Practice in reading a protein interface: a nanobody against ComA

The surface in play is a mostly helical face of ComA, a transcriptional regulator from Bacillus subtilis that helps switch on genetic competence. It mixes charged, greasy and polar patches, and the binder, a nanobody, covers it with all three of its CDR loops. No measured binding data stand behind this text; the structures and the effects are all computed predictions.

Target, ComA: MGSSHHHHHHSSGLVPRGSHMSSQKEQDVLTPRECLILQEVEKGFTNQEIADALHLSKRSIEYSLTSIFNKLNVGSRTEAVLIAKSDGVL
Starting nanobody, the first template: QVQLQESGGGLVMTGGSLRLSCAVSGRTIDDLIMAWFRQAPGKEREFVSGMIDGEGYTYSADSVKDRFTISRDKTKNTVYLQMNSLKPEDTAVYYCAATPVEDAVNMKRPEGLDYWGQGTQVTVSS

Modelled complex:
Amino acid sequence: MGSSHHHHHHSSGLVPRGSHMSSQKEQDVLTPRECLILQEVEKGFTNQEIADALHLSKRSIEYSLTSIFNKLNVGSRTEAVLIAKSDGVL
Amino acid sequence: QVQLQESGGGLVMTGGSLRLSCAVSGRTIDDLIMAWFRQAPGKEREFVSGMIDGEGYTYSADSVKDRFTISRDKTKNTVYLQMNSLKPEDTAVYYCAATPVEDAVNMKRPEGLDYWGQGTQVTVSS
Repeated sequence: MGSSHHHHHHSSGLVPRGSHMSSQKEQDVLTPRECLILQEVEKGFTNQEIADALHLSKRSIEYSLTSIFNKLNVGSRTEAVLIAKSDGVL
Repeated sequence: QVQLQESGGGLVMTGGSLRLSCAVSGRTIDDLIMAWFRQAPGKEREFVSGMIDGEGYTYSADSVKDRFTISRDKTKNTVYLQMNSLKPEDTAVYYCAATPVEDAVNMKRPEGLDYWGQGTQVTVSS
């Protein structure tokens, strides 16, 4: 209900990664960046192509894919895309 | 070639603590996904804790997340598992495992990890 005065709290809503103390629940949810990476995976792009498209390093893509695989409890890019589509994340 | 050497296992009483070490040679831990697994008698190997070194991001199984902490020392190229408040059900052989970051794997699954140590026995007695 306190939504009518949002301007004093907006900056706190940006990308709270890993700094949150709340447990497994946050680690089980894909971040917006992870969702973008997975969309590129769905298109069939290589890690280098994804890095180029998103202006990220290849190493960052590698870390992100491992994070995605752990969060979705999958073992491959193909499985990740299938599960993400089934869950409505893609 | 990457080689992993665990140490620090032993016999400890319930409620006690142990610190396991995994010394890594052949490659910097900066380039590896690192995980600890354990295998109790009659059970399958199960994920305990893991980390993606470059991001400092760690993962732990629910059964241990409040008691075990994975960490590292880059100068010694070594990964640690601090185990507190040990219980008899923590009795197992503990394995350090690793794979290159570029492989992008589910570290909770043992088949995704390329390199394994020999294991170190942890026995928690009443």

Residue numbers simply count along each chain as shown, not by an antibody numbering scheme. On the target, helical residues R59, E62, Y63, L65, T66, S67, F69 and N70 form the main stretch, followed by N73 and V74 in a loop and E79 in a helix beyond. In the starting model, the binder's CDR1 and CDR2 lie over the R59 to T66 end, with Y59 reaching S67 and N70, while CDR3 runs the length of the site. Each problem below makes one replacement in the current template. A mutant predicted to be better becomes the next template; otherwise the template stays.

Problem: V101 is in CDR3. Does V101Y make this binder a better binder?
Solution: No, a worse one is predicted, and the template stays. V101 touches the target's R59, E62 and Y63; Y101 keeps only Y63. Nearby, the binder's N106 loses its contacts with F69 and N70. A likely reason is size: tyrosine is much bulkier than valine and may not fit here without disturbing its neighbours.

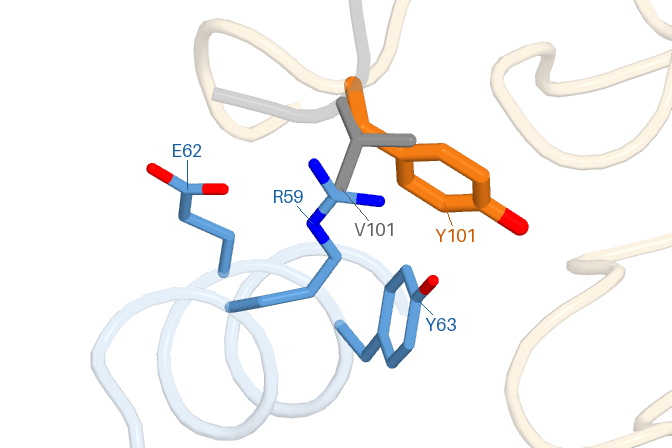
Close-up of V101Y with target residues R59, E62 and Y63; the old side chain is gray, the new one orange and the target blue. These views use one predicted model apiece and draw its polar contacts as dashes; the description keeps to bonds found in a majority of the models.

Problem: V105 is also in CDR3. Is V105P expected to be affinity-enhancing or affinity-reducing?
Solution: Expected to be reducing, by a large margin, so the template is kept. The backbone of V105 hydrogen-bonds to T66 and N70 of the target. In the mutant, P105 has no reliably modelled position, and neither bond is seen. Proline has no backbone N-H and stiffens the chain, which probably suits this stretch of loop badly.

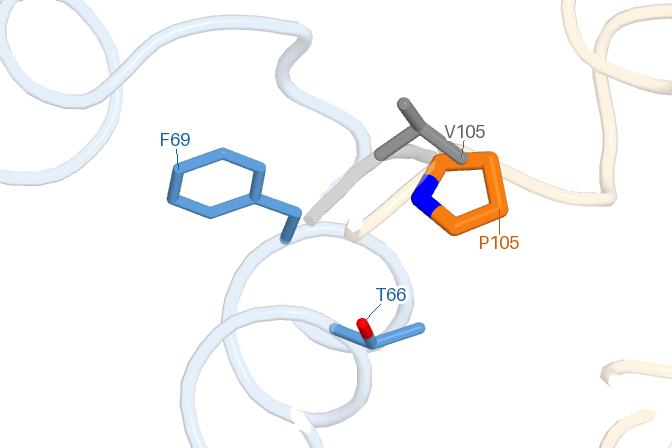
Close-up of V105P, with target residues T66 and F69 drawn.

Problem: D31 lies in CDR1. How would D31W change the binder's engagement with the target?
Solution: It is predicted to weaken engagement greatly, and the template carries on unchanged. D31 forms a salt bridge with the target's R59. W31 still lies against R59 and also meets Y63, but it has no negative charge to offer. The inference is that pairing charge with R59 matters more here than added aromatic surface.

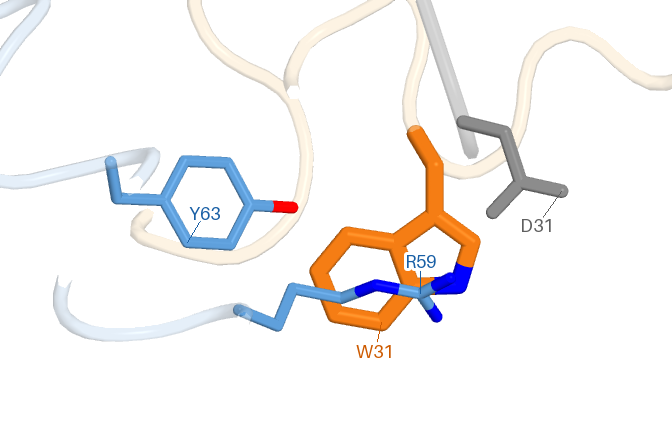
Close-up of D31W, with target residues R59 and Y63 drawn.

Problem: N106 sits in CDR3, over the target's loop. What does N106D do to the strength of the complex?
Solution: It weakens it, by prediction, and the template is retained. The side chain of N106 bonds to N73 and to the backbone of V74, and it touches F69 and N70. D106 keeps only the contact with N70, although the binder's K108 picks up a hydrogen bond to N73. The two side chains are close in size, so the new negative charge and the loss of the amide are the likely trouble.

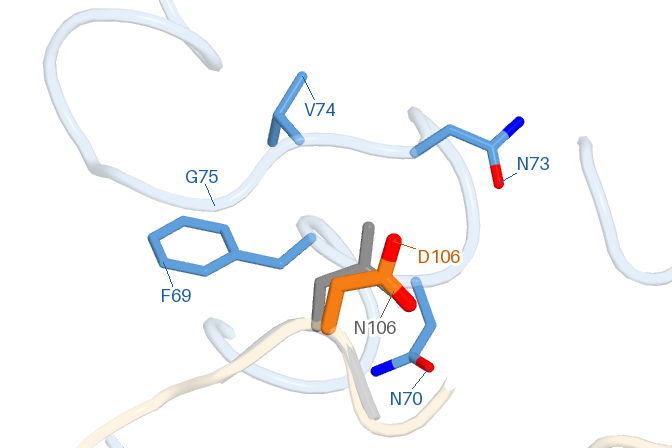
Close-up of N106D, with target residues F69, N70, N73, V74 and G75 drawn.

Problem: The same asparagine can be cut back to a methyl group. Is N106A something I'd regret ordering, binding-wise?
Solution: Probably; binding is predicted to get much worse, and the template remains. The hydrogen bonds to N73 and to the backbone of V74 go, as do the contacts with F69 and N70, and A106 is not placed with any confidence. Alanine has no polar group in its side chain, which plausibly accounts for much of the loss.

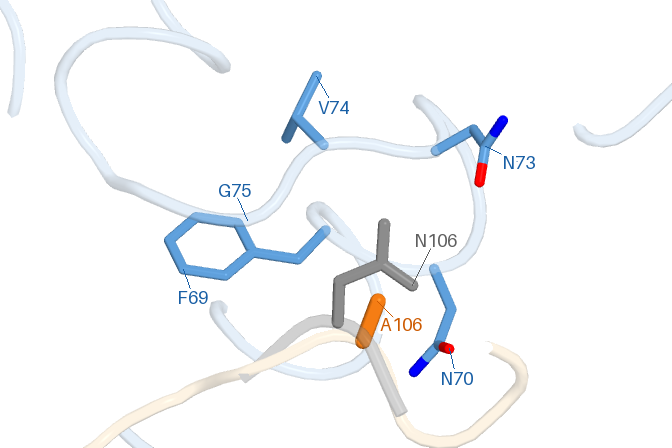
Close-up of N106A, with target residues F69, N70, N73, V74 and G75 drawn.

Problem: Glutamine keeps the amide and adds one carbon. Does N106Q make this binder a better binder?
Solution: No, a worse one is predicted, and the template stands. Q106 still bonds to the backbone of V74, adds a bond to the backbone of F69 and touches N70, but it loses N73. Elsewhere, the binder's R109 loses V74, while E55 gains a salt bridge with the target's R33 and D103 gains one with R77. Those gains do not rescue the mutant, perhaps because the longer side chain puts the amide in a less suitable place.

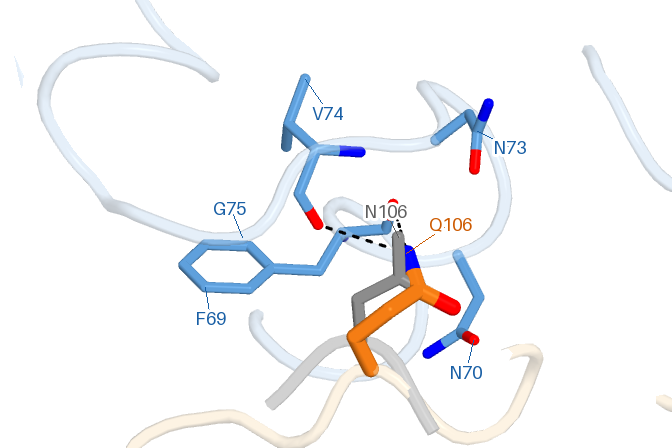
Close-up of N106Q, with target residues F69, N70, N73, V74 and G75 drawn.

Problem: A104 is in CDR3, facing a greasy part of the helix. Is A104V expected to be affinity-enhancing or affinity-reducing?
Solution: Expected to be enhancing, so the mutant becomes the template. A104 touches only the target's L65; V104 reaches E62, L65 and F69. The binder's E102 also gains a salt bridge with R59, while V105 loses its backbone bond to T66. The simplest inference is that valine's larger nonpolar side chain covers more of this surface.

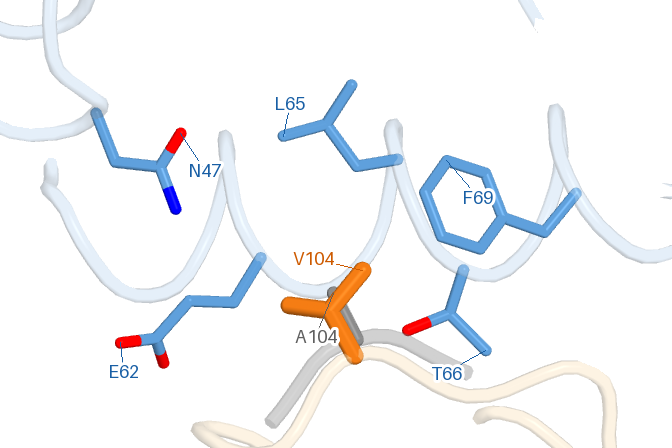
Close-up of A104V, with target residues N47, E62, L65, T66 and F69 drawn.

Problem: The template now carries V104. How would V101L, in the same loop, change the binder's engagement with the target?
Solution: It is predicted to weaken engagement, and the V104 template is kept. L101 touches the same three residues as V101 did: R59, E62 and Y63. The backbone of the binder's D30 even gains a bond to R59. What disappears is the salt bridge between E102 and R59, possibly because the larger leucine crowds its neighbour.

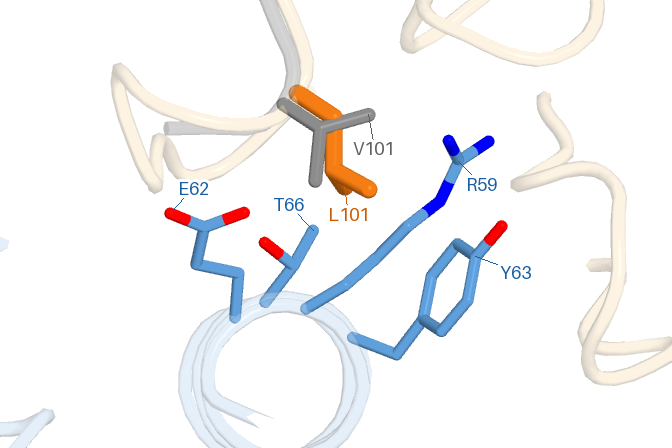
Close-up of V101L, with target residues R59, E62, Y63 and T66 drawn.

Problem: D53 is in CDR2 and has no steady contact with the target. What does D53W do to the strength of the complex?
Solution: It strengthens it, by prediction, so the template now carries both W53 and V104. W53 has no steady contact either. The changes lie elsewhere in the binder: Y59 leaves S67 for Q27 and a hydrogen bond to D28, K108 touches N73, and N106 gives up N70. The benefit may therefore be indirect, but the contacts do not show how tryptophan brings it about.

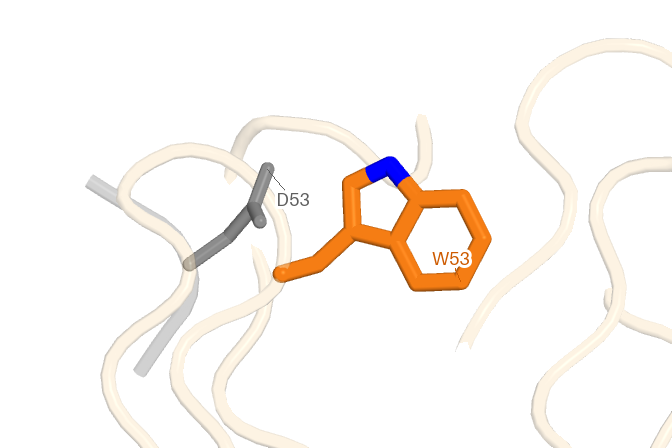
Close-up of D53W, with the old binder laid onto the new pose; no target residue is close enough to be drawn.

Problem: I52 is the CDR2 residue next to W53. Is I52A something I'd regret ordering, binding-wise?
Solution: Probably; binding is predicted to get worse, and the template is unchanged. I52 rests against the target's Y63 and T66, whereas A52 has only a faint contact with T66. The binder's Y59 also loses its bond to D28, though V105 gains a backbone bond to N70. Alanine is probably too small to cover the nonpolar surface that isoleucine covers.

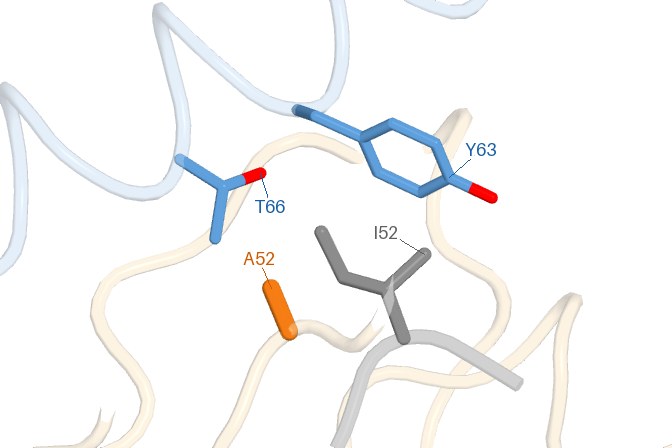
Close-up of I52A, with target residues Y63 and T66 drawn.

Problem: V105P can be tried on the newer template. Does it make this binder a better binder there?
Solution: No, a much worse one is predicted, and the template stays. This time V105 starts with only weak contacts to T66, F69 and N70, and P105 looks better on paper, touching T66 and making a backbone bond to N70. Farther off, Y59 loses Q27 and D28, and the backbone of S60 loses its bond to Q27. Proline's stiffness may disturb the binder's fit, but the local contacts do not explain so large a loss.

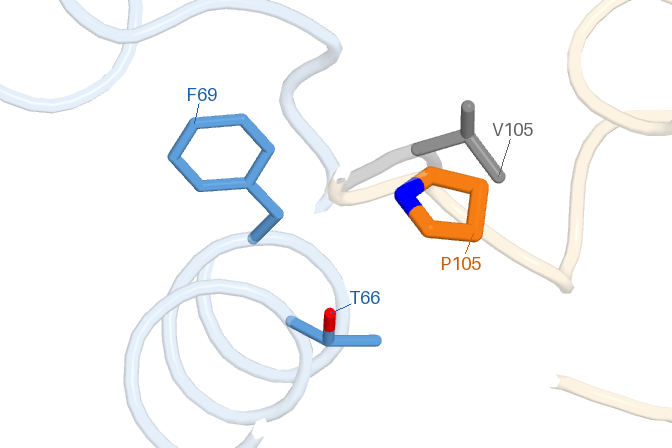
Close-up of V105P on the newer template, with target residues T66 and F69 drawn.

Problem: V101Y can be put to the same test. Is it expected to be affinity-enhancing or affinity-reducing on this template?
Solution: Expected to be reducing, and strongly, so the template holds. Y101 touches R59, E62 and Y63, one residue more than V101 does here. Yet the binder's E102 loses its salt bridge with R59, and Y59 loses its bond to D28. As with leucine, extra bulk at 101 may come at the expense of the neighbouring charge pair.

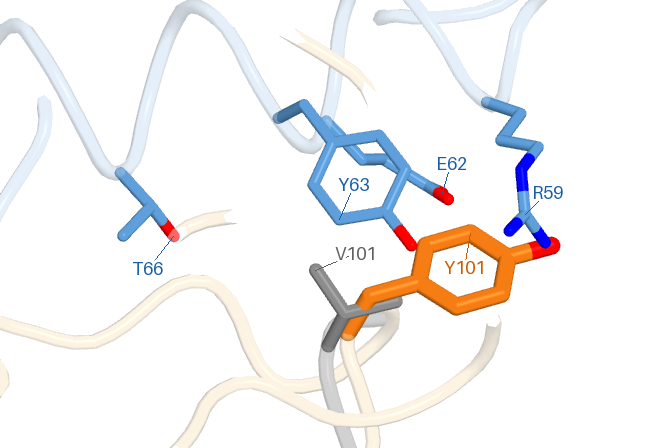
Close-up of V101Y on the newer template, with target residues R59, E62, Y63 and T66 drawn.

Problem: Y59, in CDR2, now lies against Q27, N70 and K71 and bonds to D28. How would Y59N change the binder's engagement with the target?
Solution: It is predicted to weaken engagement, and the template is kept. N59 has only slight contact with Q27 and D28 and none with N70 or K71. The binder's Y57 moves onto Q27, which does not make up the difference. Asparagine is polar but small, and it lacks the aromatic ring that probably provides most of tyrosine's contact.

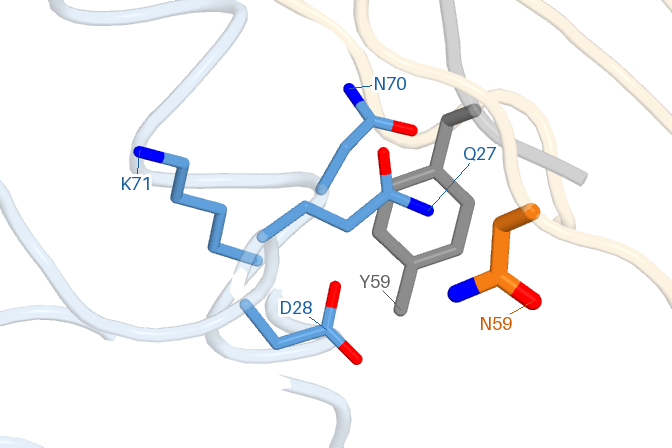
Close-up of Y59N, with target residues Q27, D28, N70 and K71 drawn.

Problem: N106D also deserves a second look on this template. What does it do to the strength of the complex?
Solution: It weakens it greatly, by prediction, and the template remains. N106 here touches F69 and bonds to N73 and to the backbone of V74. All of that is missing in the mutant, where D106 cannot be placed reliably. As before, a negative charge in place of a neutral amide is the likely fault.

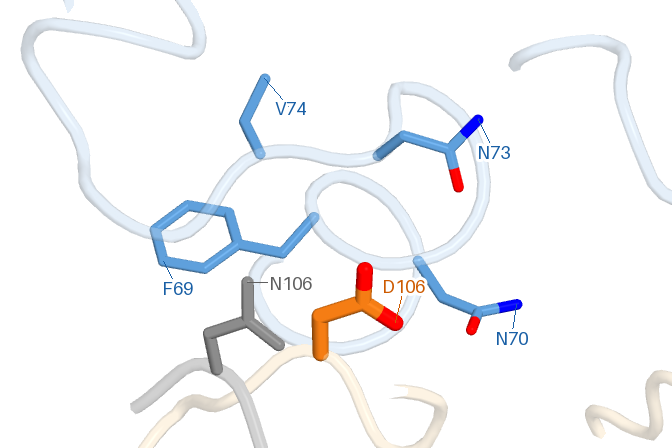
Close-up of N106D on the newer template, with target residues F69, N70, N73 and V74 drawn.

Problem: Tryptophan keeps an aromatic ring at position 59. Is Y59W something I'd regret ordering, binding-wise?
Solution: Probably; binding is predicted to get worse, and the template is retained. W59 stays near Q27, D28, N70 and K71, but only loosely, and the hydrogen bond to D28 is gone. The backbone of S60 also loses Q27, and the binder's K65 ends up near the target's K25, another positive charge. An aromatic ring alone seems not to be enough; tyrosine's hydroxyl, or its smaller size, may matter too.

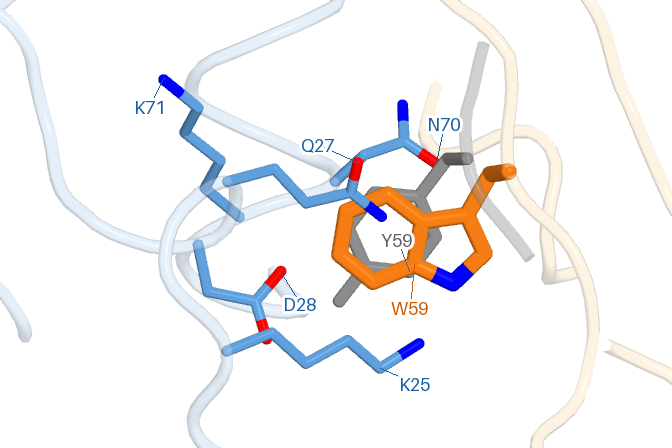
Close-up of Y59W, with target residues K25, Q27, D28, N70 and K71 drawn.

Problem: R109 is near the end of CDR3. Does R109G make this binder a better binder?
Solution: No, a much worse one is predicted, and the template stays. R109 forms a salt bridge with the target's E79, bonds to the backbone of N73 and touches V74. G109 has no reliable placement and none of these contacts. Glycine has no side chain with which to replace the charge or the reach of arginine, which is the probable reason.

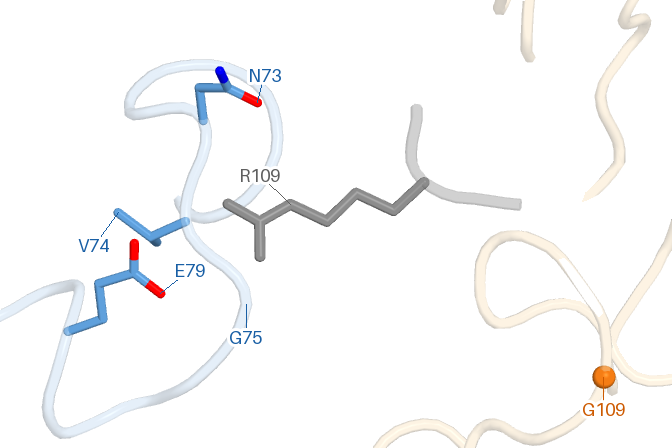
Close-up of R109G, laid onto the earlier design's pose, with target residues N73, V74, G75 and E79 drawn.

Problem: Back in CDR2, is I52P expected to be affinity-enhancing or affinity-reducing?
Solution: Expected to be strongly reducing, so the template does not change. P52 loses Y63 and keeps only a trace of contact with T66. W53 now touches Y63, but E55 no longer does, and the bonds from Y59 to D28 and from the backbone of S60 to Q27 are lost. Proline covers less here than isoleucine, and its rigidity may also upset the loop.

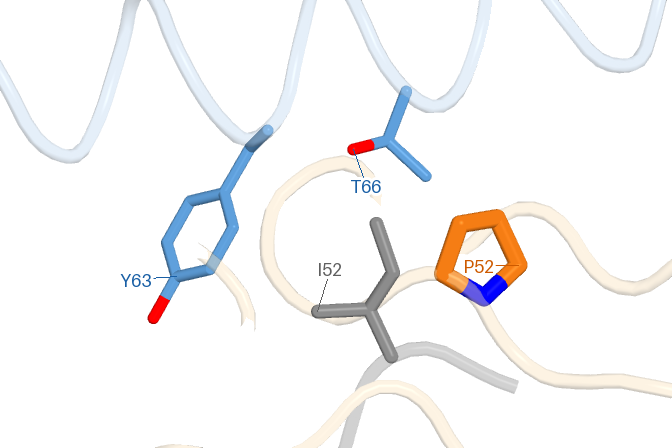
Close-up of I52P, with target residues Y63 and T66 drawn.

Problem: E55, also in CDR2, lies against Y63. How would E55K change the binder's engagement with the target?
Solution: It is predicted to weaken engagement greatly, and the template stands. K55 still touches Y63, so that contact is not the difference. Y59 loses its bond to D28, the backbone of S60 loses Q27, and K108 loses its contact with N70 while keeping its bond to that residue's backbone. Reversing the charge may be unwelcome here, but the contacts do not settle why the loss is so large.

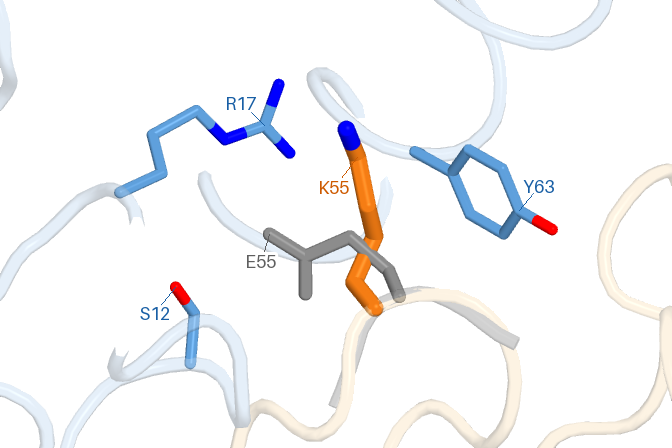
Close-up of E55K, with the old binder laid onto the new pose and target residues S12, R17 and Y63 drawn.

The best design overall is therefore the template carrying A104V and D53W, predicted to bind far better than the starting nanobody.

Final design: QVQLQESGGGLVMTGGSLRLSCAVSGRTIDDLIMAWFRQAPGKEREFVSGMIWGEGYTYSADSVKDRFTISRDKTKNTVYLQMNSLKPEDTAVYYCAATPVEDVVNMKRPEGLDYWGQGTQVTVSS

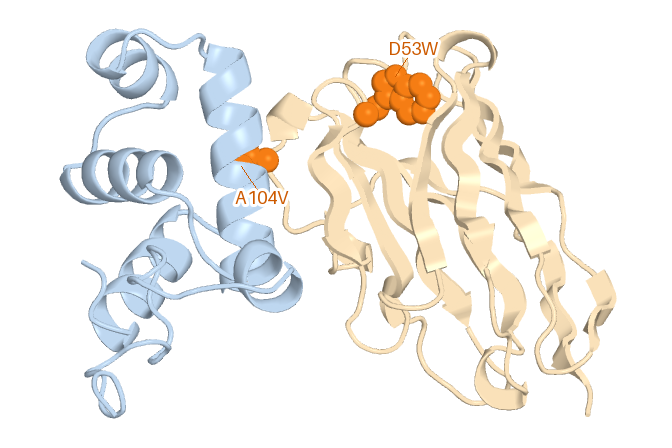
The whole final complex, with the target pale blue, the binder pale orange and the side chains that differ from the start shown as orange spheres.

What does this face of ComA want from a binder? The predictions favor negative charge opposite the target's R59. D31 supplies it directly, and E102 does so in the final model, though E102 itself is never replaced. At the far end they favor a positive, long side chain: R109, which pairs with E79.

Between these ends, the predictions favor nonpolar side chains of the right size. Isoleucine at 52 covers Y63 and T66 better than alanine or proline. Valine at 104 improves on alanine over L65 and F69. At 101, valine is favored over both leucine and tyrosine, even when the larger side chains keep or add contacts.

The polar positions look exacting. Asparagine at 106 serves N73 and the backbone of V74, and aspartate, alanine and glutamine all fall short. Tyrosine at 59 is favored over asparagine and tryptophan near Q27, D28, N70 and K71.

The predictions advise against proline at 52 or 105, extra bulk at 101, and lysine at 55. Tryptophan at 53 is favored without touching the target steadily, so its benefit is best taken as a prediction still lacking an explanation. M107 and K108 also meet N70 in the final model, but neither is replaced here, so how much they matter remains open.